# Fitting a nanobody to a greasy, positively charged site on RhuM

Some protein surfaces ask for two things at once. The site here, on the RhuM protein from Bacteroidales, sets oily and aromatic side chains among several positively charged ones. A binder needs greasy groups for the first kind and polar or negative groups for the second, each in the right place. The binder is a nanobody, a single antibody domain that makes contact mostly through three loops, CDR1 to CDR3.

All structures and outcomes below are computed predictions; nothing was measured in a laboratory.

Target sequence: MKRGIIIIENKTVSVTGNEVWMTATEIAGLFHAGVPAVNAAIKAVRKSDVLNDYEVCRYMRLENGLHADVYALEIIIPIAFRLNTYCTHVFRRWWKTEKYGRKL

Starting nanobody: QVQLVESGGGLVQAGGSLRLSCTASGYDLNFDMMAWYRQAPGKERELVAAIILDRIILYADSVKGRFTISRDNTKNTVSLQMDSLKPEDTAVYYCNALRDDDDSYRTYEFWGQGTQVTVSS

Predicted starting complex, target first:
């Protein structure tokens, strides 16, 4: 299964593939945040009442042959609101303007 | 220019209920997130509940199933219905709002002054 990855270049956000599934390290790179901060944010969002954990978190074989936990867009959006970096602002703006209410 | 004003705090017996309200005043009040935080004596401020983009609702694990956050879009008011209150819910509760300015790429964050909730055993 080829997973979608979010990329920010300058002020432009793009998505590879169809379904977004990103590792904590990839989310940290996306938002220019530390991996510990991203892991803390993931933990906080996964404990919320809004999301079914098994629908938004998977253990997946990556293209490099390694296995890792990957997280759906439904988790990545609230993570962007818990972190305050330039890239999280760019991401939040993109989500609002590109297709507000777009289903994942 | 923007002010957040909390109301509804007070003293209540364990097992009781309270409803907190936070009203935003000013102009240009298109918040991307409205939230409730709390801080108990000797503890760090923690997120209790949030509404993000009028779609995504988050709750702290400790309040899930007991607290309900809601937002009145026509009045710039966010509410927190707190049921089945416990002594460990005793804290100062703060209203929080966040607005991104898409033209300047600035994020504006606003806090209320807080309202005390005390739950007696």
């Amino acid at each position: 299964m080829k997973r979608g990855i979010i990329i920010i270049e300058n002020k432009t956000v793009s998505v590879t593939g169809n379904e977004v599934w990103m590792t904590a390290t990839e989310i940290a790179g996306l938002f220019h945040a530390g991996v510990p901060a991203v892991n803390a944010a993931i933990k906080a969002v996964r404990k919320s009442d809004v999301l079914n954990d098994y629908e938004v978190c998977r253990y997946m074989r990556l293209e490099n042959g390694l296995h890792a936990d990957v997280y759906a867009l439904e988790i990545i959006i609230p993570i962007a609101f818990r972190l305050n970096t330039y890239c999280t602002h760019v991401f939040r703006r993109w989500w609002k303007t590109e297709k507000y209410g777009r289903k994942l | 220019q923007v002010q957040l004003v909390e109301s509804g705090g007070g003293l209540v017996q364990a097992g009781g209920s309270l409803r907190l309200s936070c009203t935003a005043s000013g102009y240009d009040l298109n918040f991307d997130m409205m939230a409730w935080y709390r801080q108990a004596p000797g503890k760090e401020r923690e997120l209790v509940a949030a509404i993000i983009l009028d779609r995504i609702i988050l709750y702290a694990d400790s309040v899930k199933g007991r607290f309900t956050i809601s937002r009145d879009n026509t009045k710039n008011t966010v509410s927190l219905q707190m049921d089945s209150l416990k002594p460990e819910d005793t804290a100062v509760y703060y209203c929080n709002a966040l607005r991104d300015d898409d033209d300047s790429y600035r994020t504006y964050e606003f806090w209320g002054q807080g309202t005390q909730v005390t739950v007696s055993s």

Numbering simply counts along each chain, not by an antibody scheme. On the target, Ile77, Pro78 and Phe81 offer greasy surface, Trp95 and Tyr100 add aromatic rings, and Lys47, Arg92, Arg93 and Lys96 bring positive charge. Each trial edits the best design so far.

## 1. D32E and D100G

Flagged for D32E with D100G: probably looser binding than the best design so far, here the starting nanobody. D32E, in CDR1, kept the negative charge on a longer side chain, while D100G, in CDR3, removed a charged side chain altogether. Neither the start nor the variant had a pose reliable enough to read contacts from, so the structures don't explain the result. Both aspartates stayed.

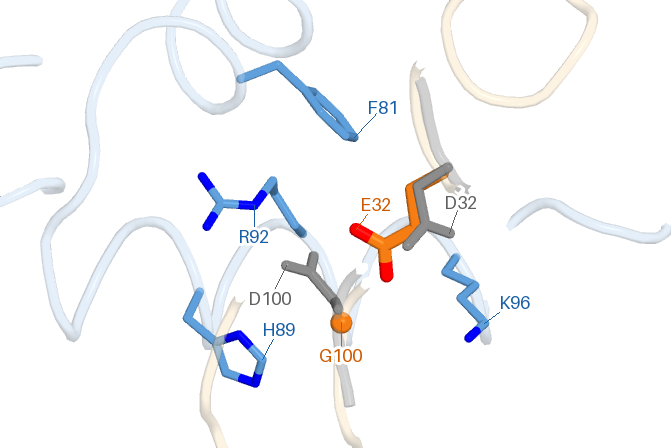
Close-up of D32E and D100G, old side chains in gray and new ones in orange, with the target's Phe81, His89, Arg92 and Lys96 in blue. In every panel, a dashed line is a polar contact in that particular model; the discussion ignores those that don't recur across predictions.

## 2. D100Q and D102W

The binding outlook for D100Q with D102W was likely negative. Both edits lie in CDR3 and both removed a negative charge, one for a neutral polar group and the other for a large aromatic. Losing acids near a positively charged site may have hurt, but that is only an inference, as no dependable contacts were available before or after. The starting design remained the best.

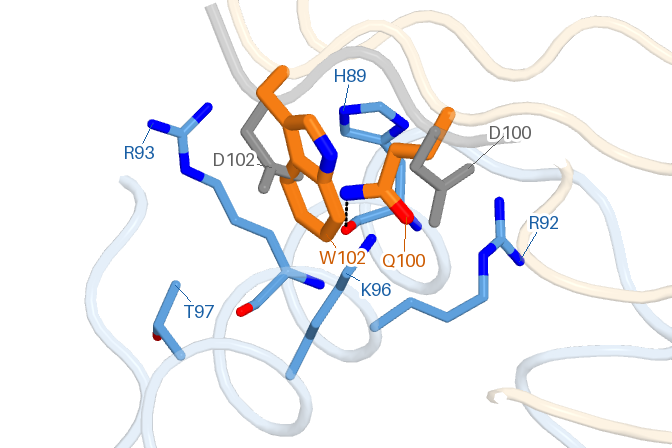
Close-up of D100Q and D102W, with the target's His89, Arg92, Arg93, Lys96 and Thr97.

## 3. I52R and L53G

The binder was altered by I52R and L53G, and its predicted grip on the target was thereby loosened. In CDR2, these edits traded two greasy side chains for a positive charge and for no side chain at all. The site is already rich in positive charge, so arginine was perhaps a poor match. Again there was no trustworthy pose to test this, and neither edit was kept.

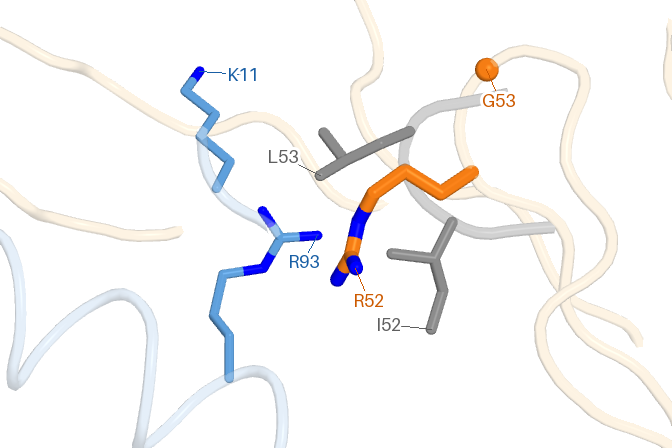
Close-up of I52R and L53G, the old binder laid onto the new pose, with the target's Lys11 and Arg93.

## 4. I52F and L53Y

In summary, I52F and L53Y together were a predicted improvement. The same two CDR2 positions now carried aromatic rings, and a confident pose appeared. Phe52 sat against the target's Pro78 and Phe81. Tyr53 packed against Ile77, Phe81, Trp95, Lys96 and Tyr100, and its backbone hydrogen-bonded to Tyr100. Broad aromatic surface probably suited this greasy patch, though the pair was not separated. Both edits were carried forward.

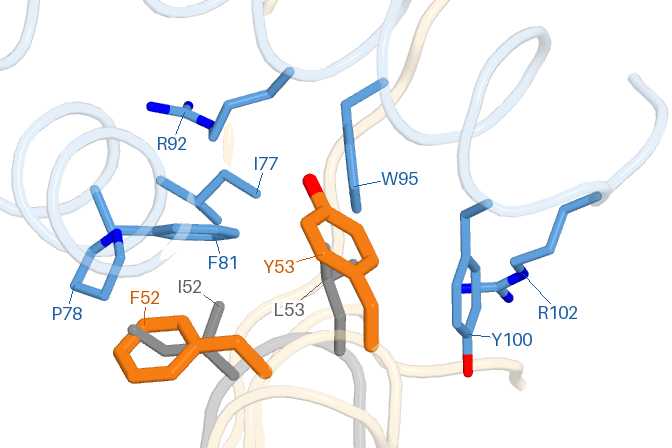
Close-up of I52F and L53Y, with the target's Ile77, Pro78, Phe81, Arg92, Trp95, Tyr100 and Arg102.

## 5. Y53W and I56R

Flagged for Y53W with I56R: probably much looser binding than the best design so far. Tyr53 had its wide set of contacts to lose, and the nearby Ile56 had been packing against the target's Ile77 and Pro78. With both replaced, no confident pose remained. A charged arginine is a doubtful substitute for isoleucine beside greasy neighbors, but the trial can't say which edit did the harm. Tyr53 and Ile56 stayed.

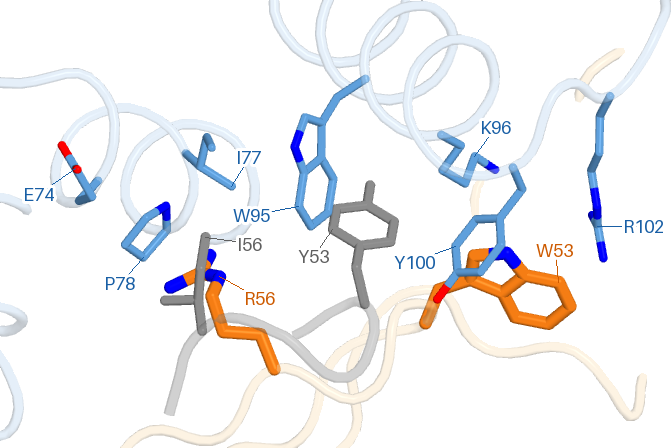
Close-up of Y53W and I56R, with the target's Glu74, Ile77, Pro78, Trp95, Lys96, Tyr100 and Arg102.

## 6. F52I and L98M

The binding outlook for F52I with L98M was likely negative. Phe52 had packed on the target's Pro78 and Phe81, and Leu98, in CDR3, on Phe81. Both replacements were still greasy, yet the pose was no longer confident. With no reliable new contacts to compare, the cause stays open. Phe52 and Leu98 were retained.

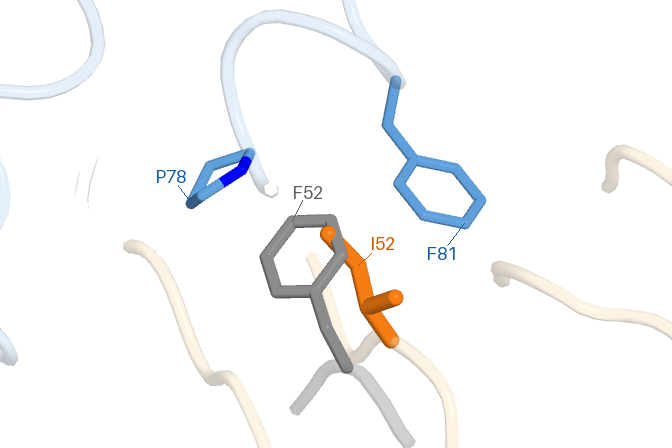
Close-up of F52I, with the target's Pro78 and Phe81.

## 7. M33Q, F52T and L58V

The binder was altered by M33Q, F52T and L58V, and its predicted hold on the target was thereby weakened. CDR1's Met33 had only grazed Phe81; Gln33 grazed the target's His67 instead. In CDR2, Thr52 lost Phe52's packing on Pro78 and Phe81, and Val58 lost Leu58's contacts with Val45, Asp49 and Pro78. The smaller side chains may have offered too little greasy surface, but the whole pose had changed, so no single edit can be blamed. None was kept.

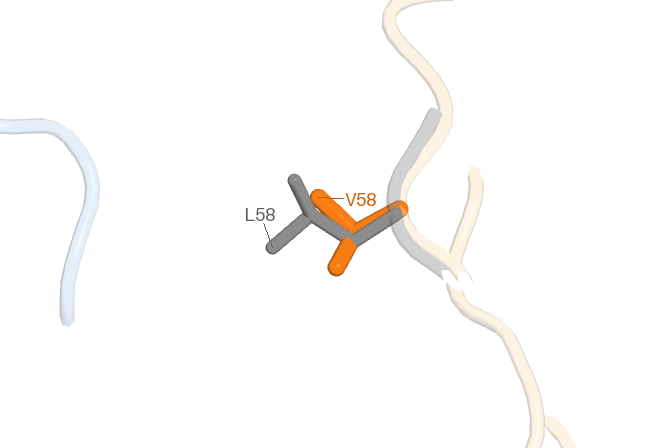
Close-up of L58V, the old binder laid onto the new pose, with no target residue close enough to be drawn.

## 8. D54Q and I56A

In summary, D54Q and I56A together were a large predicted setback. In CDR2, Asp54 had hydrogen-bonded to the target's Tyr100, while Ile56 packed on Ile77 and Pro78. The variant had no confident pose. Alanine has much less greasy surface than isoleucine, which may have mattered, although D54Q could equally have contributed. Asp54 and Ile56 remained.

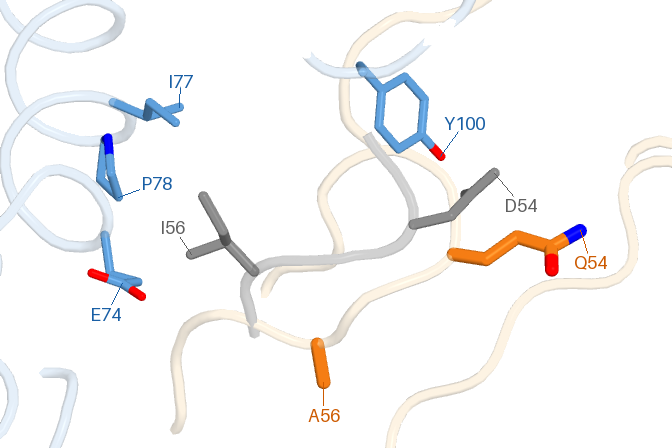
Close-up of D54Q and I56A, the variant laid onto the earlier design's pose, with the target's Glu74, Ile77, Pro78 and Tyr100.

## 9. F52I and Y53G

Flagged for F52I with Y53G: probably looser binding than the best design so far. Phe52 had its packing on Pro78 and Phe81 at stake, and Tyr53 its contacts from Ile77 across to Tyr100. Glycine has no side chain with which to cover that surface, a likely problem, and the confident pose was gone. The trial doesn't separate the two edits, and both aromatics stayed.

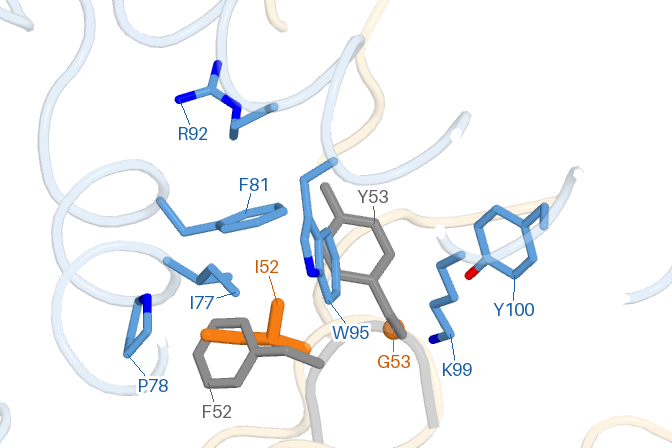
Close-up of F52I and Y53G, with the target's Ile77, Pro78, Phe81, Arg92, Trp95, Lys99 and Tyr100.

## 10. I56L, Y105F and T107L

The binding outlook for I56L, Y105F and T107L was likely very positive. Leu56 packed on the target's Ile77 and Trp95, where Ile56 had touched Ile77 and Pro78. In CDR3, Phe105 kept Tyr86 and His89 but gave up packing on Val90 and Arg93 and a backbone hydrogen bond to His89. Leu107 replaced Thr107's hydrogen bond to Arg92 with packing on Phe81 and Arg92, plus a backbone hydrogen bond to Asn84.

The pose also shifted. Asp32 exchanged a salt bridge with Lys96 for one with Arg93, the framework's Glu44 paired with Lys47, and Tyr53 hydrogen-bonded to the backbone of Arg92. Leucine's greasy fit against Phe81 may be part of the gain, but the three edits share the credit. All were carried forward.

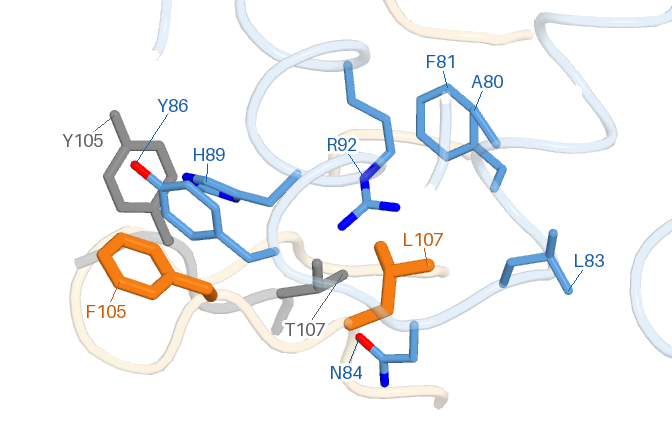
Close-up of Y105F and T107L, with the target's Ala80, Phe81, Leu83, Asn84, Tyr86, His89 and Arg92.

## 11. F52I and Y59M

The binder was altered by F52I and Y59M, and its predicted grip on the target was thereby tightened. Locally, Ile52 touched less than Phe52 had, keeping Phe81 but not Ile77 or Pro78. Met59 made only marginal contact with Asp49 and Val50, much as Tyr59 had with Val50. The visible gains lay elsewhere: Tyr53 hydrogen-bonded to Arg93, Asp100 formed a salt bridge with Arg93, and Leu47 packed on Ser48. Perhaps the smaller Ile52 let its neighbors settle better, but the contacts don't prove it. Both edits were carried forward.

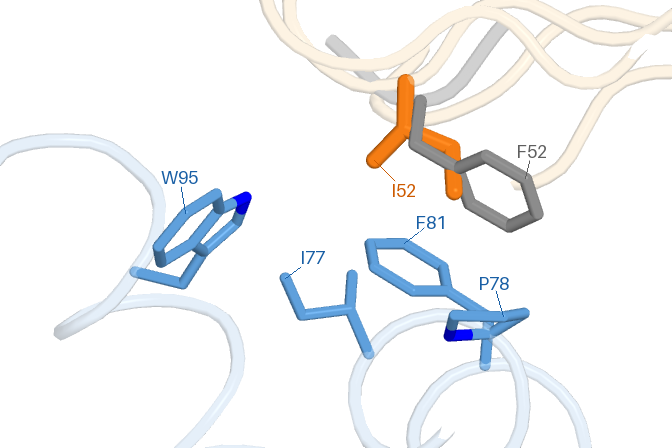
Close-up of F52I, with the target's Ile77, Pro78, Phe81 and Trp95.

## 12. Y53M and R55I

In summary, Y53M and R55I together were a large predicted setback. Met53 still packed on Phe81, Arg92, Trp95 and Lys96, but lost Tyr53's hydrogen bonds to Arg93 and to the backbone of Arg92. Ile55 still packed on Trp95, but lost Arg55's hydrogen bonds to the backbones of Trp95 and Glu98. Neither new side chain can hydrogen-bond in this way, the likeliest reason for the drop. Tyr53 and Arg55 stayed.

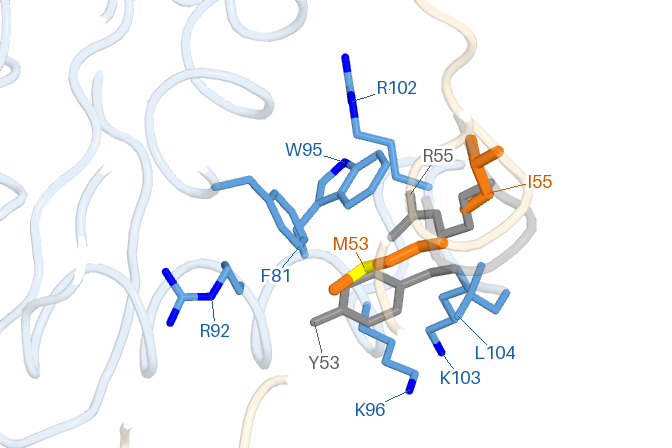
Close-up of Y53M and R55I, with the target's Phe81, Arg92, Trp95, Lys96, Arg102, Lys103 and Leu104.

## 13. L58I and F105M

Flagged for L58I with F105M: probably looser binding than the best design so far. Ile58 kept Val50 and Pro78 but lost Leu51. Met105 still packed on Tyr86 and His89, though without an aromatic ring to set against them. Leu47's contacts with Ser48 and Val50 also vanished, as did a backbone-to-backbone hydrogen bond between the binder's Asp61 and the target's Asp49. The weaker contact around position 58 may have mattered, but the trial leaves the edits' shares unknown. Leu58 and Phe105 were retained.

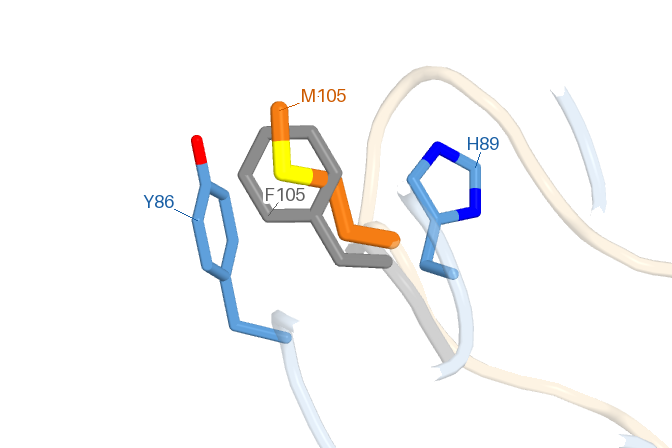
Close-up of F105M, with the target's Tyr86 and His89.

## 14. Y53E and L58M

The binding outlook for Y53E with L58M was likely negative. Glu53 kept packing on Phe81, Trp95 and Lys96, but lost contact with Arg92 and both of Tyr53's hydrogen bonds. Met58 held Pro78 and reached Val45, giving up Val50 and Leu51. A new salt bridge between Asp32 and Lys96 did not rescue the prediction. A negative charge may sit poorly against Phe81 and Trp95, even with arginines close by. Neither edit was kept.

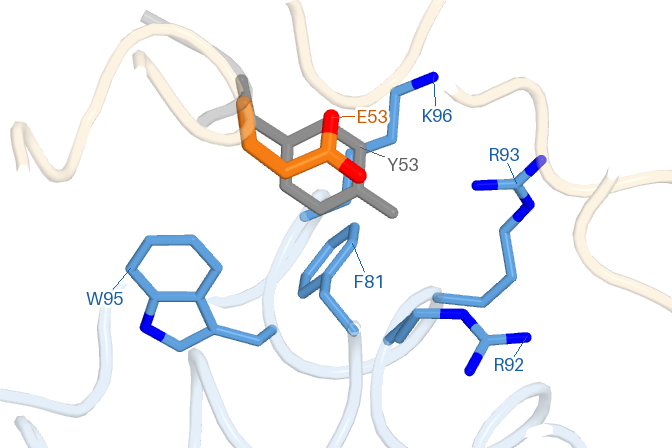
Close-up of Y53E, with the target's Phe81, Arg92, Arg93, Trp95 and Lys96.

## 15. Y53G and L107S

The binder was altered by Y53G and L107S, and its predicted grip on the target was thereby greatly loosened. Tyr53's packing and hydrogen bonds were at stake, as was Leu107's packing on Phe81 and Arg92. No confident pose survived. Both edits stripped away greasy surface, a plausible cause, though their effects can't be told apart. Tyr53 and Leu107 stayed.

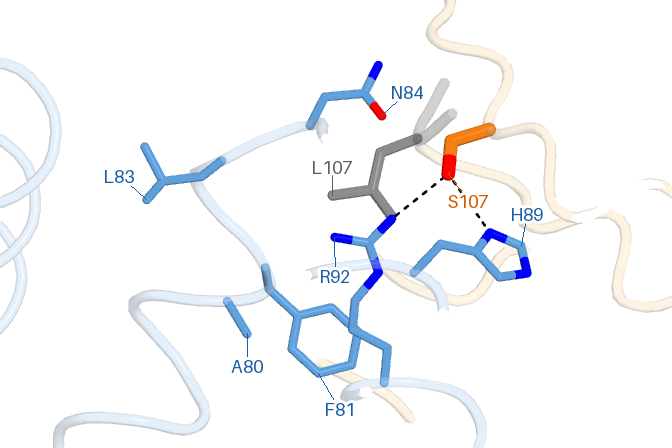
Close-up of L107S, with the target's Ala80, Phe81, Leu83, Asn84, His89 and Arg92.

## 16. I52V and Y53F

In summary, I52V and Y53F together were a predicted setback. Val52 still packed on Phe81, as Ile52 had. Phe53 kept Phe81, Trp95 and Lys96, but lost its packing on Arg92 and the hydrogen bonds to Arg93 and to Arg92's backbone. Phenylalanine is tyrosine without the hydroxyl, so that missing polar group is the likelier cause, though I52V came along with it. Ile52 and Tyr53 remained.

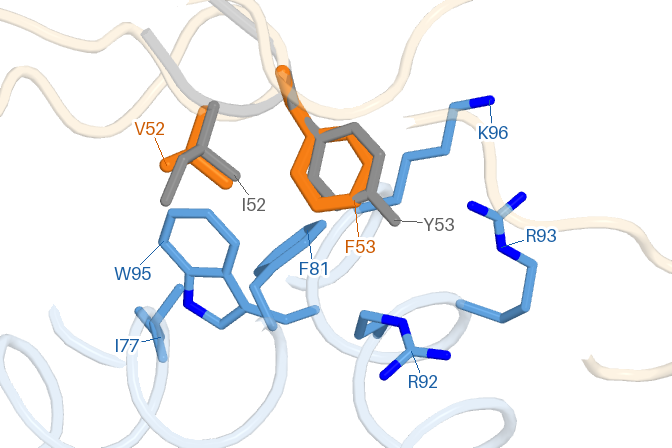
Close-up of I52V and Y53F, with the target's Ile77, Phe81, Arg92, Arg93, Trp95 and Lys96.

## 17. L56W and L58Q

Flagged for L56W with L58Q: probably much looser binding than the best design so far. Trp56 packed on Glu74 instead of Leu56's partner, Ile77. Gln58 kept Val50 and Pro78 but lost Leu51. Nearby, Tyr53 lost its packing on Arg92 and its hydrogen bond to Arg93, and Arg55 lost its hydrogen bond to the backbone of Trp95. Trp56 may simply have been too bulky, while Gln58 put a polar group among greasy ones. Neither was adopted.

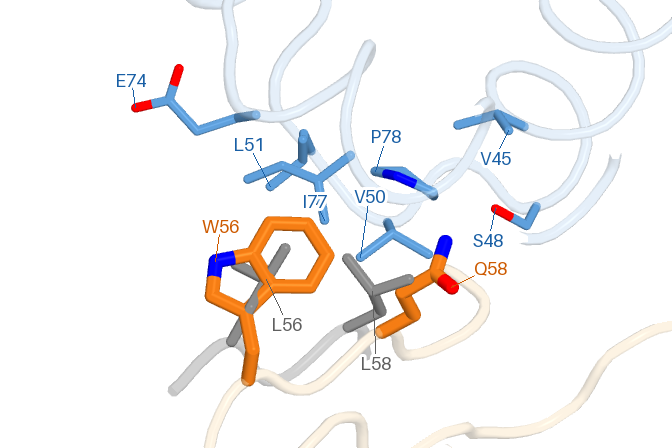
Close-up of L56W and L58Q, with the target's Val45, Ser48, Val50, Leu51, Glu74, Ile77 and Pro78.

## The overall best design

The best design overall came from trial 11, and was predicted to be far better than the start. It carries L53Y, I56L, Y59M, Y105F and T107L; position 52 went to phenylalanine and back to its original isoleucine.

Best design: QVQLVESGGGLVQAGGSLRLSCTASGYDLNFDMMAWYRQAPGKERELVAAIIYDRLILMADSVKGRFTISRDNTKNTVSLQMDSLKPEDTAVYYCNALRDDDDSFRLYEFWGQGTQVTVSS

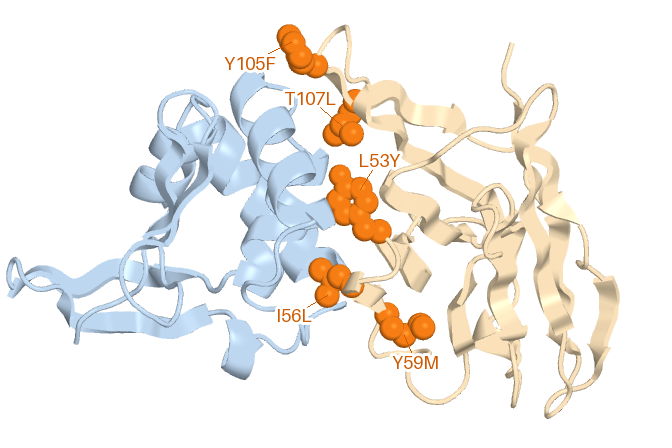
The whole complex, with the target in pale blue, the binder in pale orange and the side chains that differ from the start as orange spheres.

## What this target wants from a binder

The predictions favor a tyrosine at position 53, where an aromatic ring meets Phe81 and Trp95 and a hydroxyl can hydrogen-bond around Arg92 and Arg93. Tryptophan, phenylalanine, methionine, glutamate and glycine all fared worse there, though always alongside another edit.

Around it, the predictions favor greasy side chains of the right size: leucine at 56 against Ile77, at 58 against Val50, Leu51 and Pro78, and at 98 and 107 against Phe81. Position 52 depends on its surroundings: phenylalanine arrived with the first confident pose, but isoleucine did better in the later design. Phenylalanine at 105 suits Tyr86 and His89.

Charge has its own places. Asp32, Asp100 and Asp102 form salt bridges with Arg93, and Asp100 also with Arg92, while Arg55 reaches the backbones of Trp95 and Glu98. The trials that changed the aspartates came before any confident pose, so that support is indirect.

What to avoid, as far as paired edits can show, is glycine at 53, arginine, alanine or tryptophan at 56, and polar replacements at 58 or 107. Keeping the greasy contact alone is not enough: several variants did so, lost hydrogen bonds, and were still predicted to bind less well.